# Mutations in a minibinder against an Actinomycetes C40 family peptidase

The target is a C40 family peptidase from Actinomycetes, possibly a single domain of the protein.

Target sequence: MGPLGDRIVSTAASFEGTPYVYGATGPSSFDCSGFTSYVFKKMGISLPRTAQQQYDAVQHISKSQAQPGDLVFMGGSDSIYHVAIYAGNNKIWTAPEPGESVKLGNMFGDVSFGRAR

Starting binder sequence: QNHMSEAEIELAQRMIVELRERTVERLRETDEDVEDIFDRAFDEVSEEHGGYEFDDFPDDIQNIIKYRKPRLTSGGAEELLAQR

Predicted complex (target, then binder):
Amino acid sequence: MGPLGDRIVSTAASFEGTPYVYGATGPSSFDCSGFTSYVFKKMGISLPRTAQQQYDAVQHISKSQAQPGDLVFMGGSDSIYHVAIYAGNNKIWTAPEPGESVKLGNMFGDVSFGRAR
Amino acid sequence: QNHMSEAEIELAQRMIVELRERTVERLRETDEDVEDIFDRAFDEVSEEHGGYEFDDFPDDIQNIIKYRKPRLTSGGAEELLAQR
Repeated sequence: MGPLGDRIVSTAASFEGTPYVYGATGPSSFDCSGFTSYVFKKMGISLPRTAQQQYDAVQHISKSQAQPGDLVFMGGSDSIYHVAIYAGNNKIWTAPEPGESVKLGNMFGDVSFGRAR
Repeated sequence: QNHMSEAEIELAQRMIVELRERTVERLRETDEDVEDIFDRAFDEVSEEHGGYEFDDFPDDIQNIIKYRKPRLTSGGAEELLAQR
């Protein structure tokens, strides 16, 4: 990922503490895919609105290929329920759920990785 | 799909927060299976809001709730407990 991946991660981190709101696309609040879309838009990369659409639109890669700045998807291939930004070291930048804010968190459940470039 | 007003979306978000809080509290208090705790909390929160059912929400909100179990059952309970 290199310098672009570093910029994606640092841009994601700059939104730490921004509240989760269902349907929100930023910058004052986000849902999970609104957050990834907003961060990637600042890099000149357009992502579709929903987590499932983002999963369908990106190059799927293995965990061993994943680098900071790649996308992490949670759920099955036809039932993606969450998307976040891989931060390296099994950590993600995520807008997690109502009552929480953008944070550096852990991956859990079924995960897969994608690259949007 | 059923579309919701802003007020209904705000209520749905509060119910999701209540569901999480109740589940985490009971995880701290008992050795019950996390899925049983979650399912009971799900029914209780719905009942407490006048029978407003989680199934009445848009699919995207239902998916947040429906798949919360994987976060809890894959070891995520410790992460949620640490946030408190």

Every structure and every effect on binding reported here is a computational prediction, not an experimental measurement.

## I9F + D60L + I61F

The mutant I9F + D60L + I61F ranks lower than the starting design. It places aromatic rings in binder helices 1 and 3 and replaces a helix 3 acid with leucine. Neither sequence can be placed reliably on the target, so there are no contacts to explain the difference. The starting design remains the current lead.

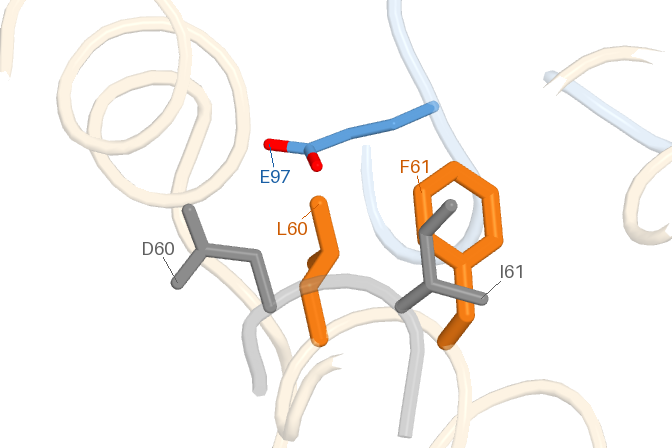
D60L and I61F near target E97, with the old binder laid onto the new pose; old side chains are gray, new ones orange and target residues blue. In every panel, a dashed line is a polar contact in that particular model; the text counts only contacts that most of the models share.

## I9Y + R71F + Q83W

I9Y + R71F + Q83W is disfavored by the calculation. Helices 1, 3 and 4 each gain an aromatic residue, and helix 3 loses a positive charge. Large rings can bury considerable surface, but these yield no dependable binding mode, and the mutations are dropped.

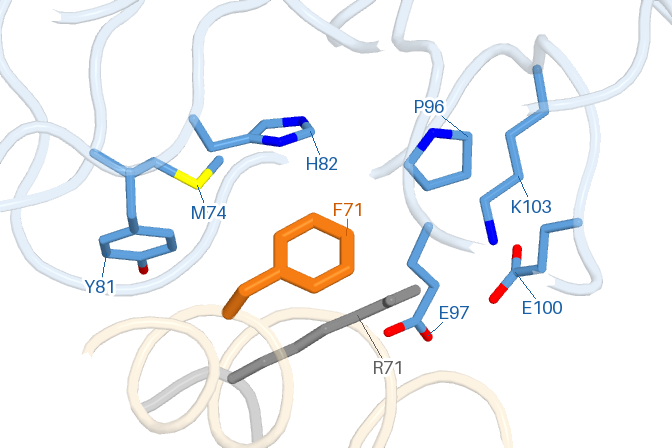
R71F with target M74, Y81, H82, P96, E97, E100 and K103.

## Q13K + R20I + R71T + S74A

With Q13K + R20I + R71T + S74A, predicted affinity falls. Helix 1 gains a lysine and loses an arginine, while helix 3 loses an arginine and a serine. The binder's position stays uncertain, so the loss cannot be traced to an interaction. The current lead is unchanged.

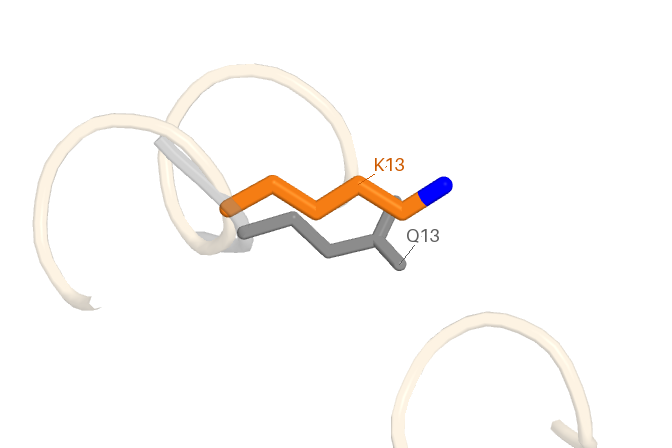
Q13K, with the old binder laid onto the new pose and no target residue close enough to draw.

## R20S + P58V + D60Y + I64V

R20S + P58V + D60Y + I64V is predicted to destabilize the complex. The mutant removes charges from helices 1 and 3, replaces a rigid loop proline and shortens a helix 3 isoleucine. It too lacks a well-defined placement, leaving the individual effects unknown, and is not carried forward.

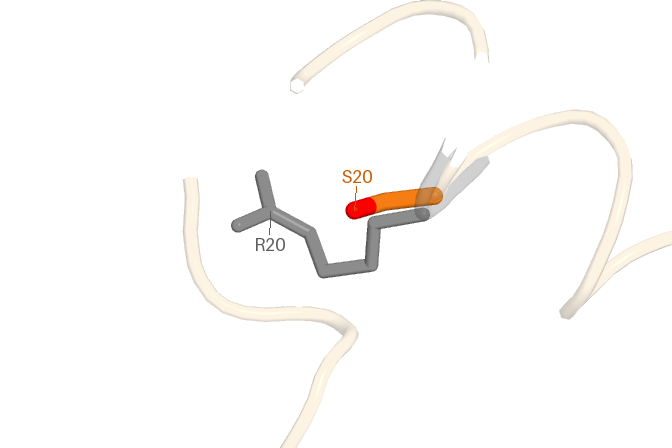
R20S, with the old binder laid onto the new pose and no target residue near enough to show.

## I16L + D60A + I61L + I64L

The calculation disfavors I16L + D60A + I61L + I64L. Leucine and alanine generally suit helices better than the isoleucines and aspartate they replace in helices 1 and 3. That tendency does not produce a credible complex here, and the starting design is retained.

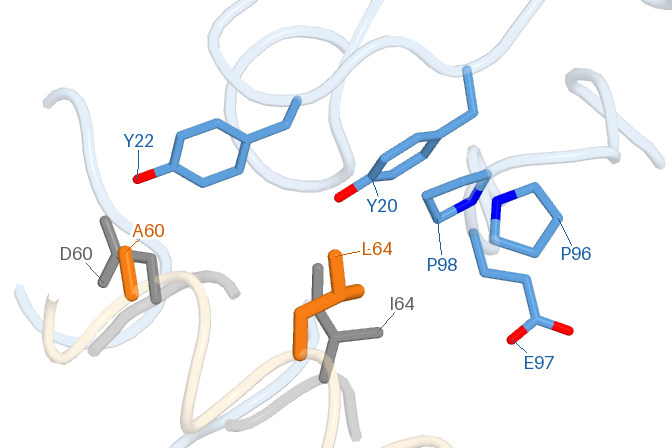
I64L and D60A with target Y20, Y22, P96, E97 and P98.

## Q13F + P58N + D60S + S74G

Predicted affinity falls for Q13F + P58N + D60S + S74G. Helix 1 exchanges a polar amide for a ring, and the loop and helix 3 receive small residues that tend to allow more backbone motion. With the docking unresolved, no structural cause can be assigned. The mutant is set aside.

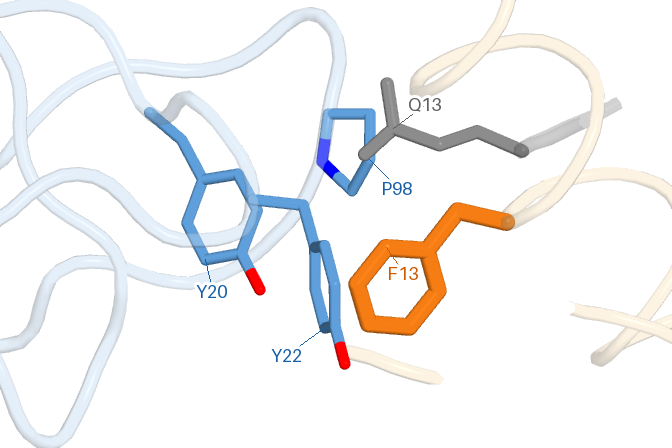
Q13F with target Y20, Y22 and P98, the old binder laid onto the new pose.

## D60E + I61V + R71N + E79L

D60E + I61V + R71N + E79L ranks below the current lead. Two conservative mutations in helix 3 accompany the loss of a positive charge in that helix and a negative charge in helix 4. No trustworthy interface emerges to separate their effects, and none is kept.

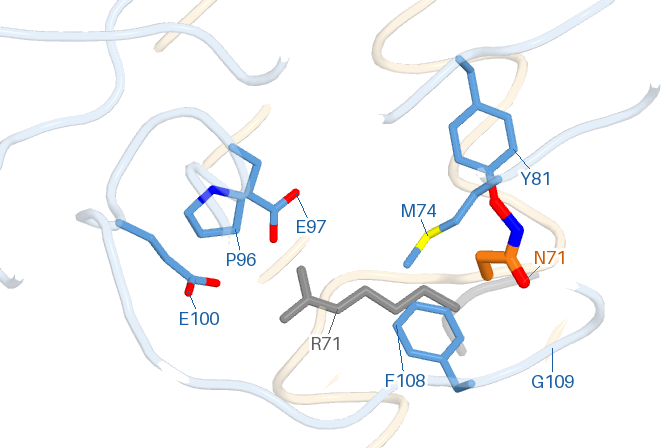
R71N with target M74, Y81, P96, E97, E100, F108 and G109.

## Q13R + R20Y + I61S + P70W

The combination Q13R + R20Y + I61S + P70W is predicted to destabilize the complex. It shifts a positive charge along helix 1, adds two bulky rings and makes position 61 small and polar. How it would sit on the target is unclear, so contacts offer no explanation. The starting design still leads.

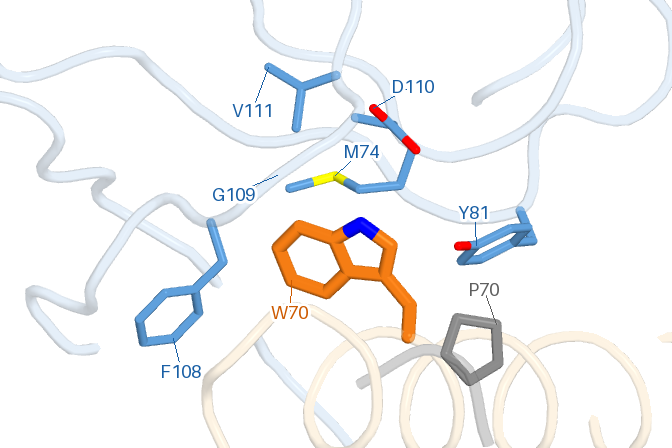
P70W with target M74, Y81, F108, G109, D110 and V111.

## Q13V + R20W + R71W

Q13V + R20W + R71W is disfavored relative to the current lead. Tryptophans replace arginines in helices 1 and 3, and valine replaces a helix 1 glutamine. The more hydrophobic surface finds no convincing fit on the target, and the mutant is discarded.

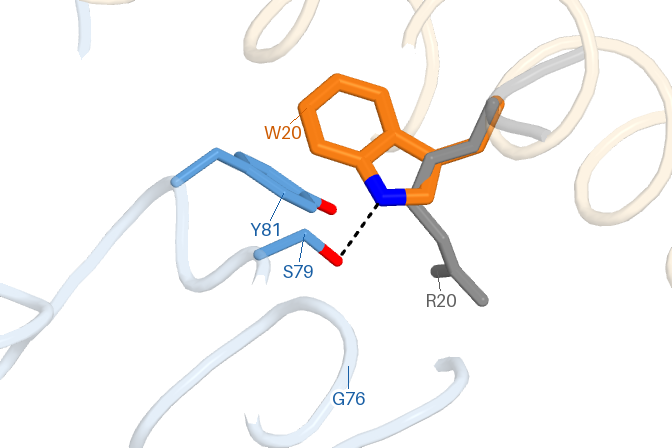
R20W with target G76, S79 and Y81, the old binder laid onto the new pose.

## I61A + I64V + K66L + P70D

I61A + I64V + K66L + P70D is predicted to stabilize the complex and becomes the current lead. Where the starting design has no assignable contacts, this mutant adopts a defined binding mode, with each mutated helix 3 residue touching the target. Binder A61 grazes target Y22, and V64 rests against target P98, both in target loops. Binder L66 lies on the strand residue Y81 of the target. Binder D70 hydrogen-bonds to that tyrosine and contacts both it and target F108.

Smaller side chains at 61 and 64 may let the helix approach the loops, while leucine offers a nonpolar partner for a tyrosine ring. Removing proline may also regularize the helix. No mutation can be credited alone, and I64V, a smaller residue at 61 and replacement of P70 have each appeared in lower-ranking combinations.

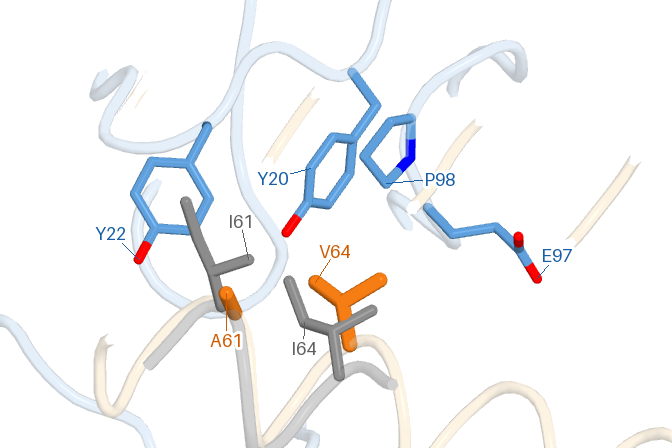
I64V and I61A with target Y20, Y22, E97 and P98.

## P58Q + Y67A + R71H

With P58Q + Y67A + R71H, predicted affinity falls sharply. In the current lead, binder P58 is a loop residue with no consistent target contact. Binder Y67, in helix 3, nestles among target M74, Y81, H82, P96, E97 and F108. Nearby R71 forms salt bridges with target E97 and E100 and lies against F108, although it also approaches the like charge of K103.

The mutant can no longer be placed reliably. Alanine cannot fill the space of a tyrosine, and histidine is shorter than arginine and mostly uncharged. Either change could account for the loss, and the current lead is kept.

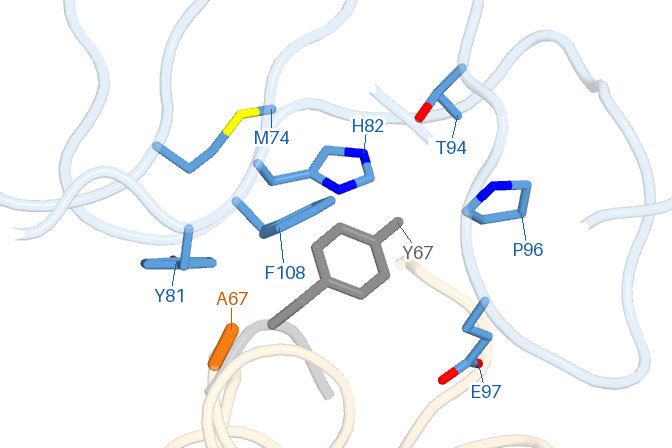
Y67A with target M74, Y81, H82, T94, P96, E97 and F108.

## R20A + N63Y + L66I

R20A + N63Y + L66I ranks far lower than the current lead and is rejected. Before mutation, R20 in binder helix 1 forms salt bridges with target E97 and E100, while N63 and L66 in helix 3 both lean on target Y81. Afterward, the binding mode is undefined.

Alanine removes a charge that complements the acidic loop, a plausible cause of the decline. A bulky tyrosine and a β-branched isoleucine might also disturb the fit around Y81, and this mutant cannot distinguish these possibilities.

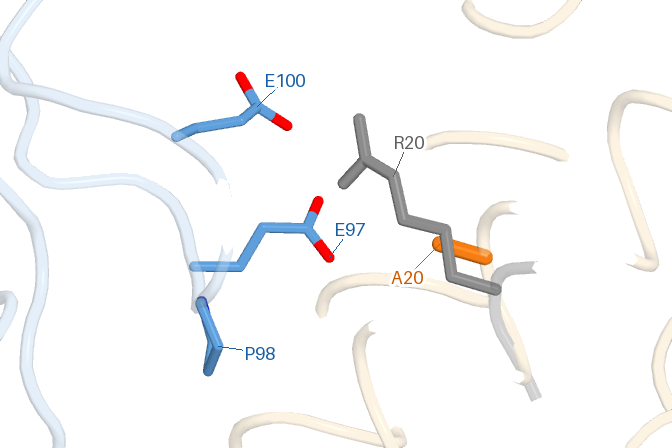
R20A with target E97, P98 and E100.

## I9A + D60E + R68V

Predicted affinity rises with I9A + D60E + R68V, and all three mutations are carried forward. In helix 1, I9 has no persistent target contact, whereas A9 touches target Y22. In helix 3, E60 keeps the contact that D60 makes with Y22. Binder V68 still lies against target E97 but gives up the salt bridge formed by R68.

Unmutated helix 1 residues also gain contacts: Q13 hydrogen-bonds to the backbone of target Y22, and both Q13 and V17 meet target P98. One interpretation is that reduced bulk lets helix 1 settle against these loops. The individual contributions are unresolved, but the R68 salt bridge appears dispensable in this combination.

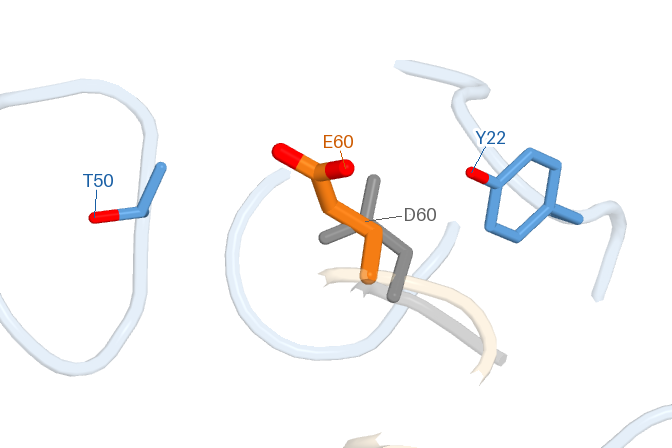
D60E with target Y22 and T50.

## E60D + Y67R + L80Q

E60D + Y67R + L80Q is predicted to destabilize the complex severely. In the current lead, binder E60 contacts target Y22, L80 in helix 4 only brushes target E100, and Y67 occupies its site among target M74, Y81, H82, P96, E97 and F108. The mutant has no dependable placement and is dropped.

Y67R is the likeliest cause, since D60 is compatible with a defined complex in the previous lead and L80 is peripheral. A flexible, charged arginine probably substitutes poorly for a ring in this largely aromatic and nonpolar site, even with E97 nearby. This agrees with the mutant containing Y67A, although neither tests position 67 alone.

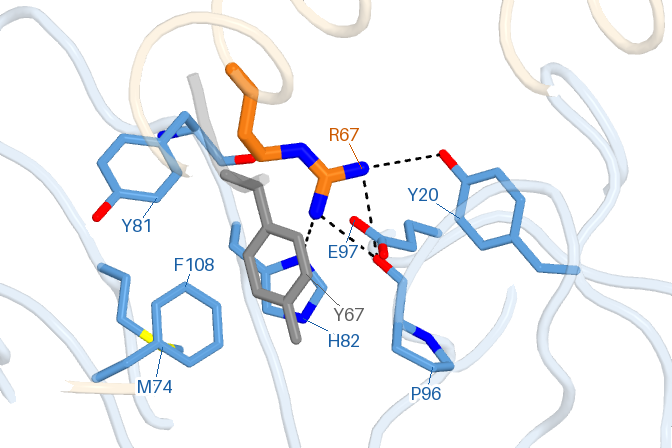
Y67R with target Y20, M74, Y81, H82, P96, E97 and F108.

## G76V

The single mutation G76V is disfavored by the calculation. Binder G76, in helix 4, makes marginal contact with target F108, while V76 holds no lasting contact with the target. The added side chain therefore supplies no new packing. Valine may crowd its surroundings or restrict a backbone shape that glycine allows, though the contacts alone do not establish why. Glycine stays.

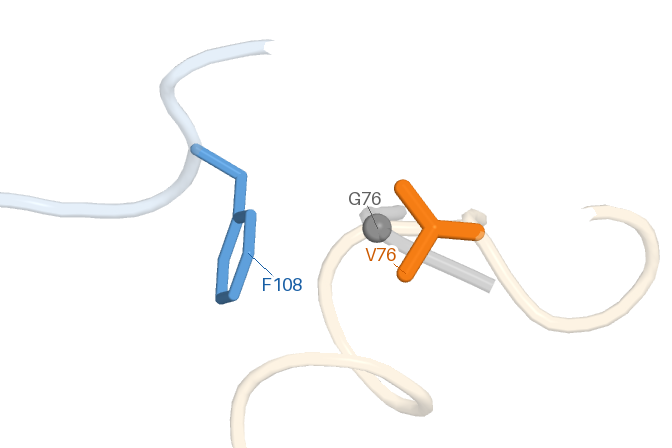
G76V with target F108.

## A12F

A12F is predicted to stabilize the complex greatly and becomes the current lead. Binder A12, in helix 1, has no regular contact with the target, but F12 reaches target Y22. Helix 3 gains interactions as well: E60 now touches target T50, and the backbone of A61 hydrogen-bonds to Y22.

Because this is the only mutation, the gain belongs to it. The phenyl ring probably covers tyrosine surface that alanine cannot reach and helps seat Y22 between the two helices.

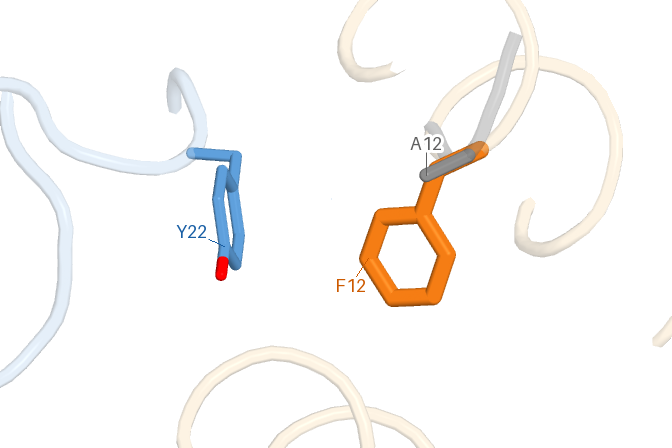
A12F with target Y22.

## The final design

The best design carries I9A + A12F + D60E + I61A + I64V + K66L + R68V + P70D. It ranks far higher than the starting design and has a confidently modelled interface.

Final binder sequence: QNHMSEAEAELFQRMIVELRERTVERLRETDEDVEDIFDRAFDEVSEEHGGYEFDDFPDEAQNVILYVKDRLTSGGAEELLAQR

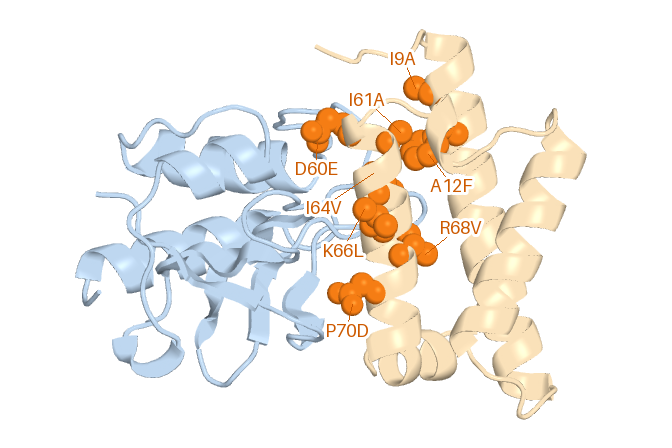
The whole final complex, with the target pale blue, the binder pale orange and side chains that differ from the start as orange spheres.

## What the predictions favor for this target

The predictions favor enclosing target Y22 and P98 between binder helices 1 and 3. An aromatic ring at binder position 12 has the clearest support. M4, Q13, E60, A61 and V64 also surround Y22, with hydrogen bonds from Q13 and the A61 backbone, while Q13, I16, V17 and V64 cover P98. Compact nonpolar residues at 9, 61, 64 and 68 belong to favored combinations, although none is tested alone.

Around target Y81 and F108, the calculations favor keeping the binder's aromatic Y67, flanked by N63, a nonpolar L66 and the hydrogen-bonding D70. The acidic E97 and E100 of the target are matched by binder arginines at 20 and 71, and binder E79 pairs with target K103.

Changes to avoid are a small or charged residue at 67, loss of either of those arginines, and valine at 76. Every mutant altering 20, 67 or 71 ranks lower, though always with other mutations present. Extra hydrophobic bulk is not a general remedy: its clear predicted benefit comes where it reaches a specific partner, as F12 reaches target Y22.